Mutating a minibinder against a Spirochaetales histidine kinase

The target is a histidine kinase from Spirochaetales, possibly a single domain of it.

Target: MGENVPVLLVEDDDALRLGLRDYLQQRGYVVLVASDGVGAIKHLLDHKVALVVTDYRMPALGGEYWIRFLQTFCPTLPVLVTSSFLRHGIAVPFPVIYKPCEFRDVEERIREMLAAAPSAGAGDPGGSCER

Starting binder: LEEELKEAKDQADIFENLEKNYPKDFKPYAGLLAKYKEVRAKLLASEDDEELFKKYKKEFKKVVKEIAEIIAKKLAELAKTLTKEELKAIFKAN

The predicted pose of the binder on its target:
């Protein structure tokens, strides 16, 4: 069912990652978590994902590569970026919530984005990545 | 330490898979994976000697950083040409 398609949360801070995961789970979301770009890509290769919530700064395969990966391999996947600060004119082609932020504000944005998302390629059991 | 070892193994697996699929491109880095394995083994064998452990932990972090930088550069070069199947092969655990 589309309601059970997981949200992927990518955050390197353990407290934020687990706290937001728990908050979203209590509100009925299925949540996959990753602490870096390697784990995030593995999830996207193995699972269909409805939306990604991701920090821009990550210790492995983060930043510009991570954004390019999402644009190239998952072009229809909704992405919400969380960031305490985007540095030096780095533009991201995705919506941004700036830290600090409340978990309820992150969820509200997730709901808005999921409600607006067009149907992705139906019938692909392997995941959201299209290439 | 255990989290660092897991993260390093994930990166080493990706490096190994890239080396297998693009051997000419990885020729300048010949021996780097072997160096990683050597330093990892020395780090794990040195747990009872604090000075030796600190030495090998420093060497371990250095070799892992080099591996990570090479992976990032290569994946950036490949981003427009990789298929999903090729990407799965690169990210496969070993």

All structures here are models, and all binding outcomes are predicted from them rather than measured.

The first mutant changes binder Glu3, which has no steady contact, to Lys, and Phe91, which packs on target Val38, Ile41 and Leu45, to Met. With these in place, predicted binding rises sharply. Lys3 forms a salt bridge with target Asp14, though near Arg17, and Met91 covers the same hydrophobic patch. Binder Lys73 and Ala79 gain contact with target Tyr65 and Phe69. The charge pair or the more flexible methionine could be responsible. This mutant becomes the incumbent, the design to beat.

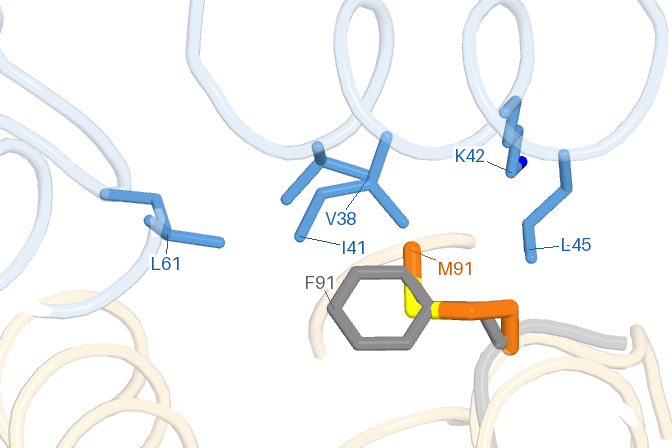
Phe91 to Met beside target Val38, Ile41 and Leu45, with the old side chain gray, the new one orange and target residues blue. Only one of the repeated predictions is pictured each time, with dashes for its possible hydrogen bonds; a bond that most other predictions lack is treated as absent in the text.

Consider Asp10 to Leu with Leu87 to Phe. Binder Asp10 pairs with target Lys42, and Leu87 sits among target Ile41, Leu45, Phe69 and Phe73. Predicted affinity is greatly lowered, and no reliable complex emerges. Leucine cannot keep the salt bridge, and a ring may fit the hydrophobic pocket poorly.

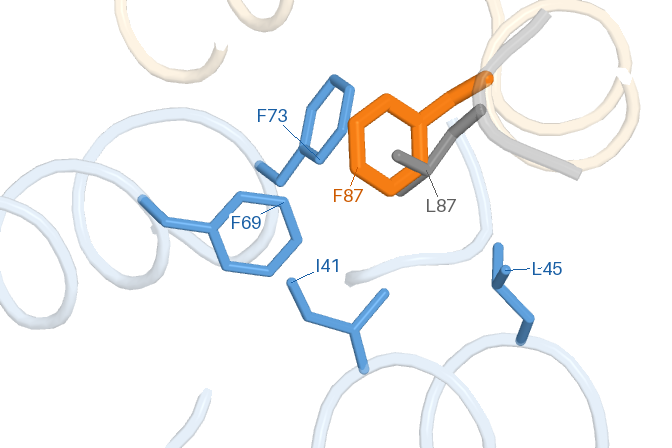
Leu87 to Phe among target Ile41, Leu45, Phe69 and Phe73.

Next come Ile14 to Arg, Glu69 to Asp, Lys80 to Val and Lys84 to Glu. These binder residues touch, in order, target Val38, Tyr65 (faintly), Thr72, and Leu45 with Arg131. As long as these mutations are included, the binder is expected to fall far short of the incumbent. Its placement is uncertain, but a charge against nonpolar Val38 is one plausible cost.

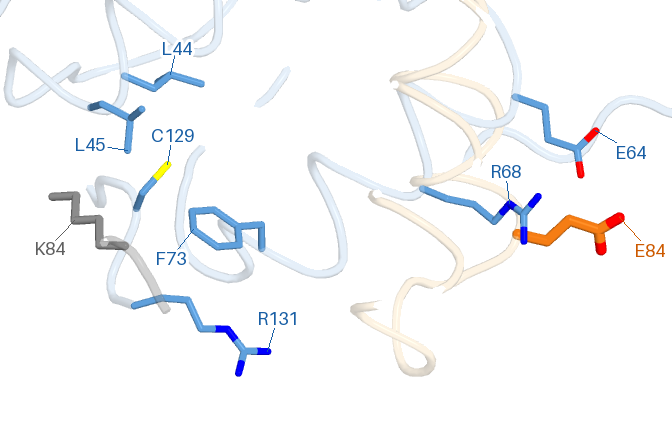
Lys84 to Glu, laid onto the incumbent's pose, near target Leu45, Cys129 and Arg131.

Binder Ala79, against target Phe69 and Thr72, becomes Asn, and Leu82, grazing target Phe73, becomes Glu. Where these mutations are made, modeled affinity drops steeply, with no dependable pose. Both bring polar groups to an aromatic surface that probably cannot repay their loss of water.

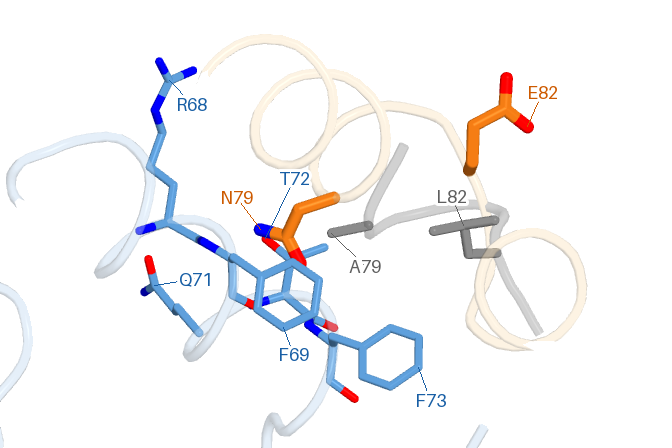
Ala79 to Asn and Leu82 to Glu, laid onto the incumbent's pose, near target Phe69, Thr72 and Phe73.

Now take Ile14 to Thr and Lys88 to Leu, at binder positions resting on target Val38 and Leu45 respectively. The predicted verdict is a badly impaired binder. Leu88 still meets Leu45, but Thr14 loses its contact, and the salt bridges of binder Lys3 and Asp10 vanish. The smaller, more polar threonine may anchor the first helix less well.

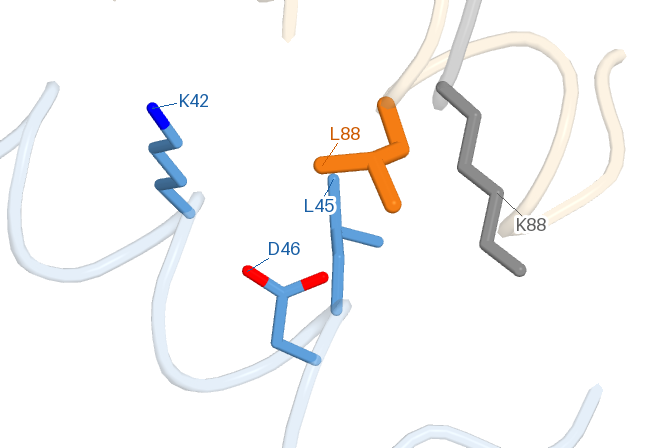
Lys88 to Leu near target Lys42, Leu45 and Asp46.

Another mutant combines Ala72 to Val, Ala79 to Glu, Lys80 to Leu and Met91 to Gln. The old residues touch, in order, target Leu61 and Tyr65; Phe69 and Thr72; Thr72; and the Val38, Ile41 and Leu45 patch. When this set is modeled, the complex is strongly destabilized and has no trustworthy arrangement. Polar Glu79 and Gln91 at hydrophobic sites are the likely suspects.

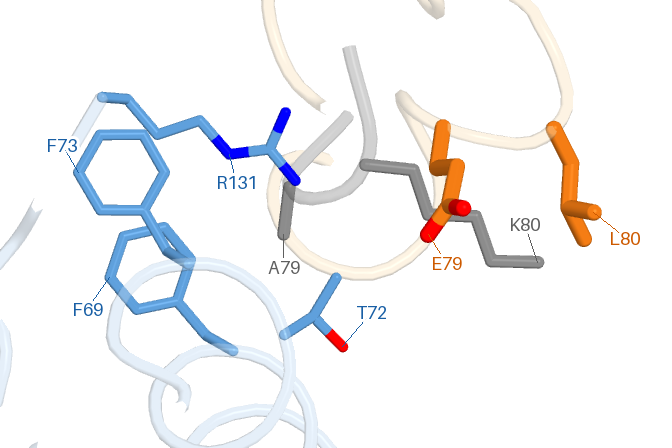
Ala79 to Glu and Lys80 to Leu, laid onto the incumbent's pose, near target Phe69, Thr72 and Phe73.

Binder Asp25, which makes no steady contact, becomes Glu, and Ala68, which packs on target Ala60, becomes Ser. With these in place, predicted binding rises. Ser68 hydrogen bonds to the backbone of target Pro59 and Leu61, while Glu25 stays off the interface. A small hydroxyl plausibly suits this loop's available backbone groups. Both mutations pass into the new incumbent.

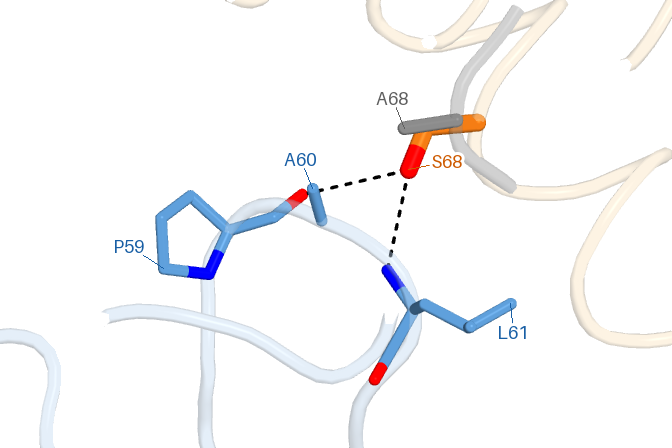
Ala68 to Ser beside target Pro59, Ala60 and Leu61.

Consider Lys73 to Phe, Leu75 to Ile, Ala79 to Gly and Lys80 to His. The old residues meet, in order, target Tyr65; Phe69; Phe69, Thr72 and Phe73; and Thr72. Computed affinity is much lowered. Binder Phe73 and Ile75 keep their partners and His80 bonds to target Arg131 through backbone, but Gly79 only skims the surface, and binder Ile14 and Ser68 lose contacts. Removing the alanine methyl may loosen both the packing and the helix.

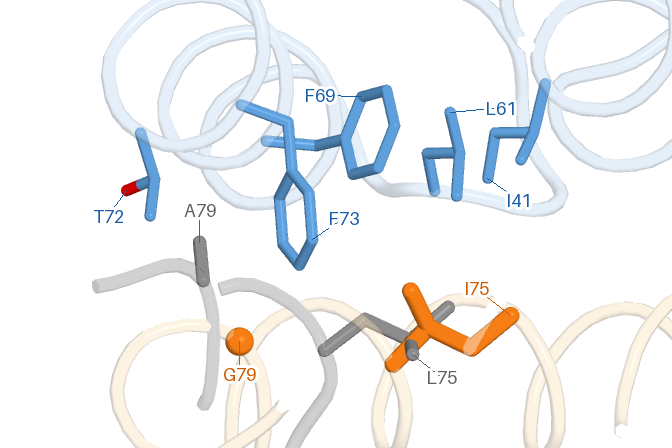
Ala79 to Gly and Leu75 to Ile near target Ile41, Phe69, Thr72 and Phe73.

Binder Glu77, brushing target Arg68, becomes Asp, and Leu82, on target Phe73, becomes Phe. As long as both are included, the binder is predicted to trail the incumbent badly. No reliable pose results, and the old contacts do not explain why, although aspartate is a poorer helix former than glutamate.

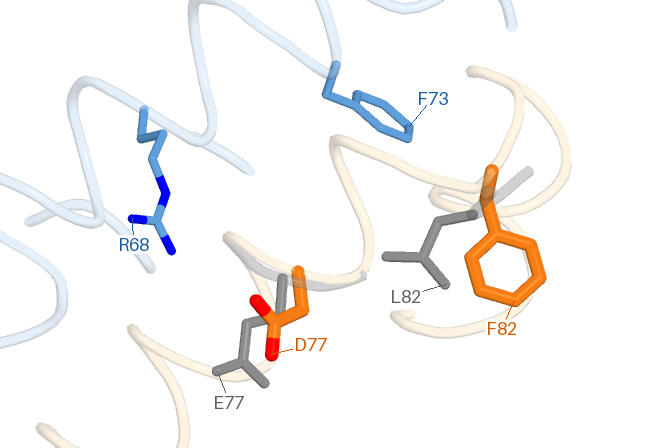
Leu82 to Phe and Glu77 to Asp, laid onto the incumbent's pose, near target Arg68 and Phe73.

Next are Lys3 to Glu, Glu7 to Gln, Lys73 to Glu and Leu87 to Tyr. Binder Lys3 pairs with target Asp14, Glu7 lies near the like-charged target Asp36, Lys73 rests on target Tyr65, and Leu87 fills its pocket. Where these mutations are made, predicted affinity plunges and the docking is unresolved. The Asp14 salt bridge cannot survive, and tyrosine probably brings unwelcome bulk and polarity to the pocket.

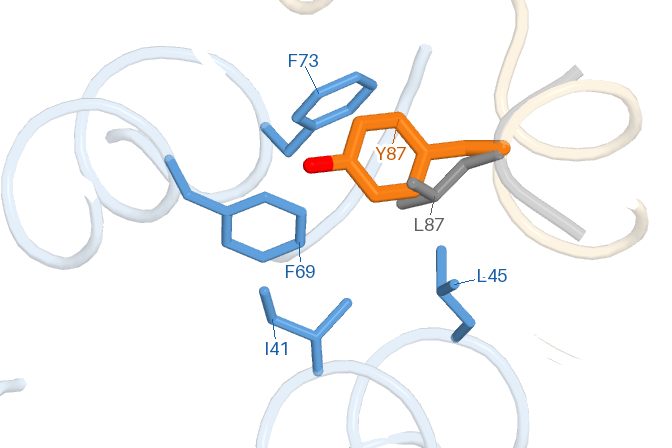
Leu87 to Tyr among target Ile41, Leu45, Phe69 and Phe73.

Binder Gln11, just reaching target Val38 and Ala60, becomes Trp, and Ala79, against target Phe69, Thr72 and Phe73, becomes Tyr. The modeled verdict is a much weaker binder. Trp11 packs on target Val38, Ala60 and Leu61, but Tyr79 leaves the phenylalanines for target Arg68 and Thr72, and binder Ser68 loses its hydrogen bonds. The large rings may prop the surfaces apart.

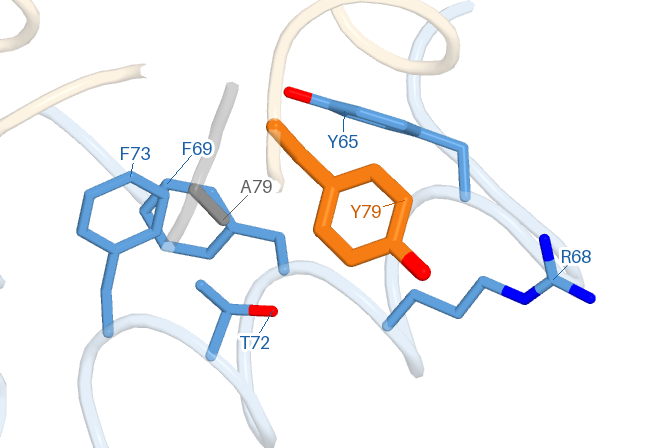
Ala79 to Tyr near target Arg68, Phe69, Thr72 and Phe73.

Now take Glu7 to Tyr, Glu77 to Lys, Lys84 to Val and Leu87 to Pro. The glutamates lie near target Asp36 and Arg68 respectively, Lys84 meets target Leu45, Cys129 and Arg131, and Leu87 occupies the pocket. When these are modeled, the complex is severely destabilized, without a credible pose. Proline probably disrupts the binder's last helix and underfills the pocket.

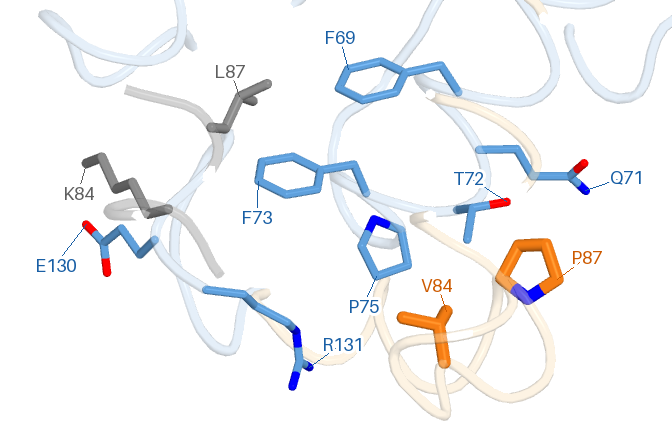
Leu87 to Pro and Lys84 to Val, laid onto the incumbent's pose, near target Phe69, Phe73 and Arg131.

Another mutant carries Lys84 to Thr, Leu87 to Met, Lys88 to Ile and Met91 to Ile, all at binder positions touching target Leu45. With these in place, predicted binding falls heavily, and the binder finds no convincing seat. Hydrophobicity alone seems insufficient, perhaps because beta-branched threonine and isoleucine suit this helix poorly.

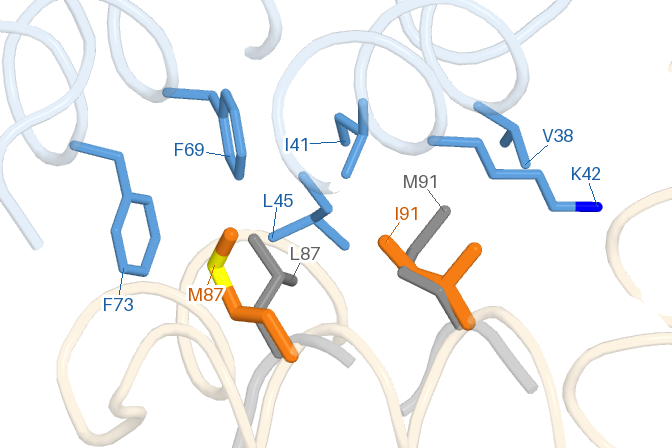
Leu87 to Met and Met91 to Ile near target Val38, Ile41, Leu45 and Phe69.

Consider Glu7 to Gly, Ala76 to Ser, Leu82 to Phe and Lys88 to Arg. The old residues neighbor, in order, target Asp36; Tyr65 and Arg68; Phe73; and Leu45. Predicted affinity is essentially neither raised nor lowered, so the incumbent stays. Gly7 makes no contact, Ser76 keeps Tyr65, and Phe82 keeps Phe73. Arg88 adds a salt bridge to target Asp46 and a hydrogen bond to the Leu45 backbone, without net benefit. Since Phe82 is tolerated here, its earlier loss may reflect Asp77 or the pairing.

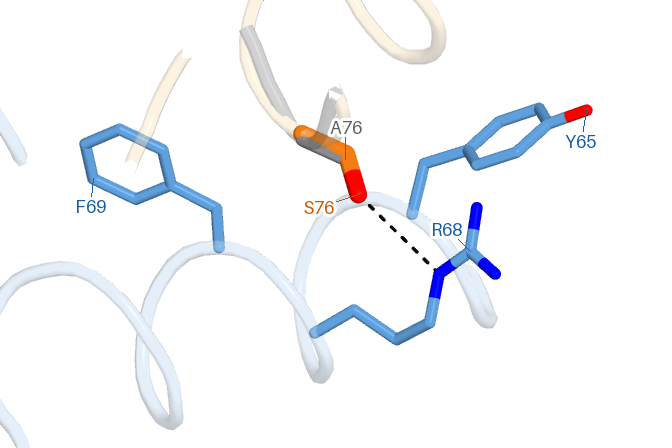
Ala76 to Ser near target Tyr65, Arg68 and Phe69.

Binder Gln11, at the fringe of target Val38 and Ala60, becomes Lys, and the noncontacting Glu25 returns to Asp. As long as both are included, the binder is expected to do far worse than the incumbent. Lys11 gains a salt bridge with target Asp36, but binder Ile14 leaves target Val38, and Ser68 trades its backbone bonds for Asp36. The new charge pair may pull the binder out of position.

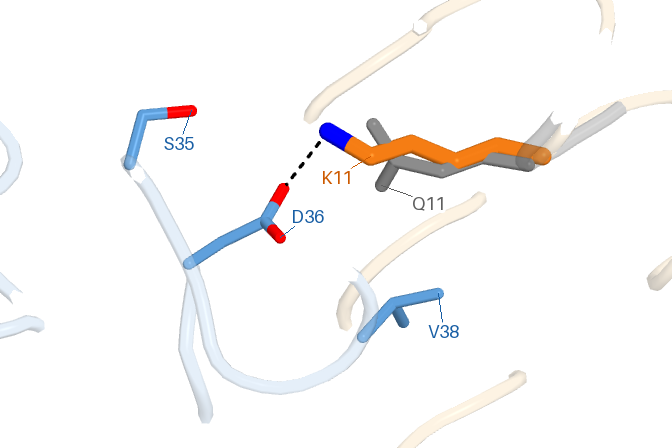
Gln11 to Lys near target Ser35, Asp36 and Val38, with the old binder laid onto the new pose.

Binder Glu7, near target Asp36, becomes Gln, and Ala72, on target Leu61 and Tyr65, becomes Tyr. Where these mutations are made, computed affinity is about preserved, and the incumbent stands. Gln7 hydrogen bonds to target Ser35, and Tyr72 reaches target Gly37 and the Val38 backbone. These gains may offset the lost contacts of binder Ser68 and Leu82.

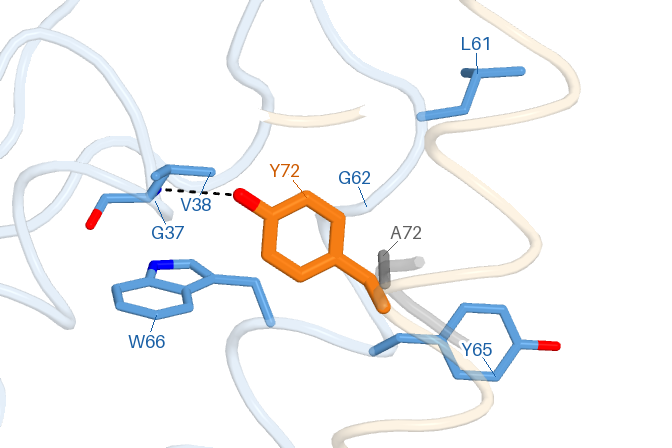
Ala72 to Tyr near target Gly37, Val38, Leu61 and Tyr65.

Next are Glu77 to Ala and Leu82 to Ile, where the binder brushes target Arg68 and packs on target Phe73. The predicted verdict is a roughly equivalent binder, which is not kept. Ala77 loses touch while Ile82 holds Phe73, suggesting that the glutamate contributes little and that position 82 accepts varied hydrophobic shapes.

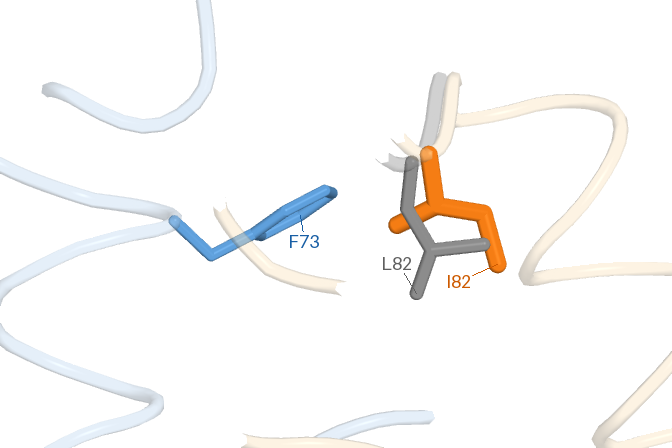
Leu82 to Ile beside target Phe73.

Binder Ala76, on target Tyr65 and Arg68, becomes Ile, and the pocket residue Leu87 becomes Phe. When this pair is modeled, the complex is greatly destabilized. Ile76 adds target Phe69, but Phe87 misses target Ile41, and binder Leu82 and Met91 lose target Phe73 and Val38 respectively. The extra bulk probably prevents close seating.

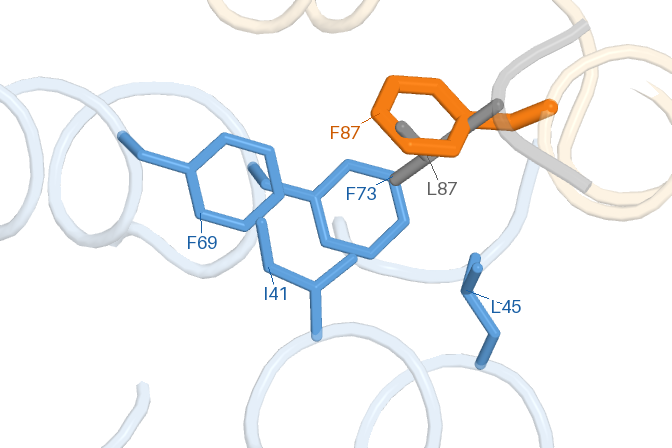
Leu87 to Phe among target Ile41, Leu45, Phe69 and Phe73.

Now take Glu7 to Ser, Gln11 to Leu, Phe26 to Leu and Ala89 to Lys. Binder Glu7 lies near target Asp36, Gln11 grazes target Val38 and Ala60, and the others have no steady contact. With these in place, predicted binding rises. Leu11 packs on Ala60, Ser7 only skims Asp36 and Ala60, and Leu26 and Lys89 stay clear. Binder Ser68 loses its bond to target Pro59. Nonpolar packing and relief of repulsion may both help, though other mutants lacking Glu7 gain nothing. All four mutations are kept.

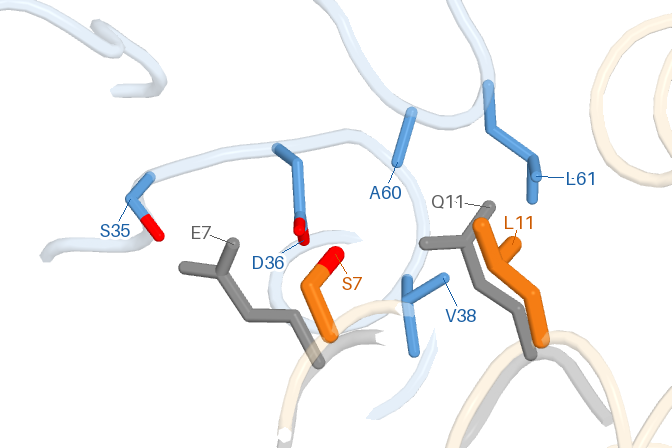
Gln11 to Leu and Glu7 to Ser near target Asp36, Val38 and Ala60.

This mutant is the best overall, predicted to bind far better than the start. It carries Lys3, Ser7, Leu11, Glu25, Leu26, Ser68, Lys89 and Met91.

Final binder: LEKELKSAKDLADIFENLEKNYPKELKPYAGLLAKYKEVRAKLLASEDDEELFKKYKKEFKKVVKEISEIIAKKLAELAKTLTKEELKKIMKAN

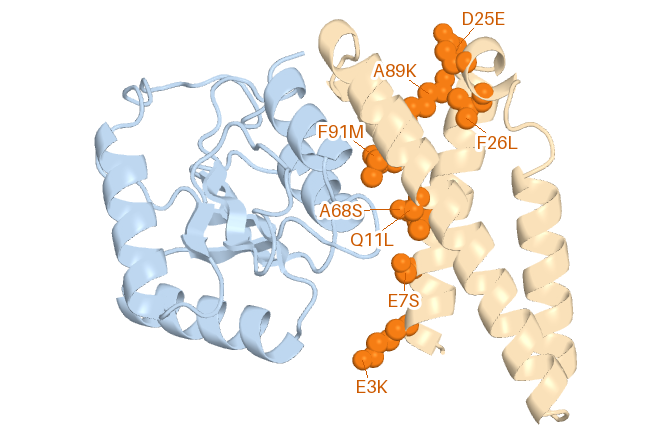
The final complex, with the target pale blue, the binder pale orange and side chains that differ from the start as orange spheres.

The predictions favor close nonpolar packing on target Val38, Ile41, Leu45, Phe69 and Phe73. On the binder, that means leucine at 87, flexible methionine at 91, isoleucine at 14, leucine at 75 and a hydrophobic residue at 82. Alanine is favored at 79, a small side chain at 76, and long side chains at 73 against target Tyr65 and at 84 and 88 against target Leu45. At the target's Pro59 to Leu61 loop, the models favor a small hydroxyl at binder position 68, leucine at 11 and a neutral residue at 7.

They disfavor replacing binder Leu87 or Ala79, putting polar groups at 14 or 91, and adding helix-weakening residues along the contact helices. Extra salt bridges do not reliably raise predicted affinity. Because every mutant combines mutations, these preferences remain inferences rather than isolated effects.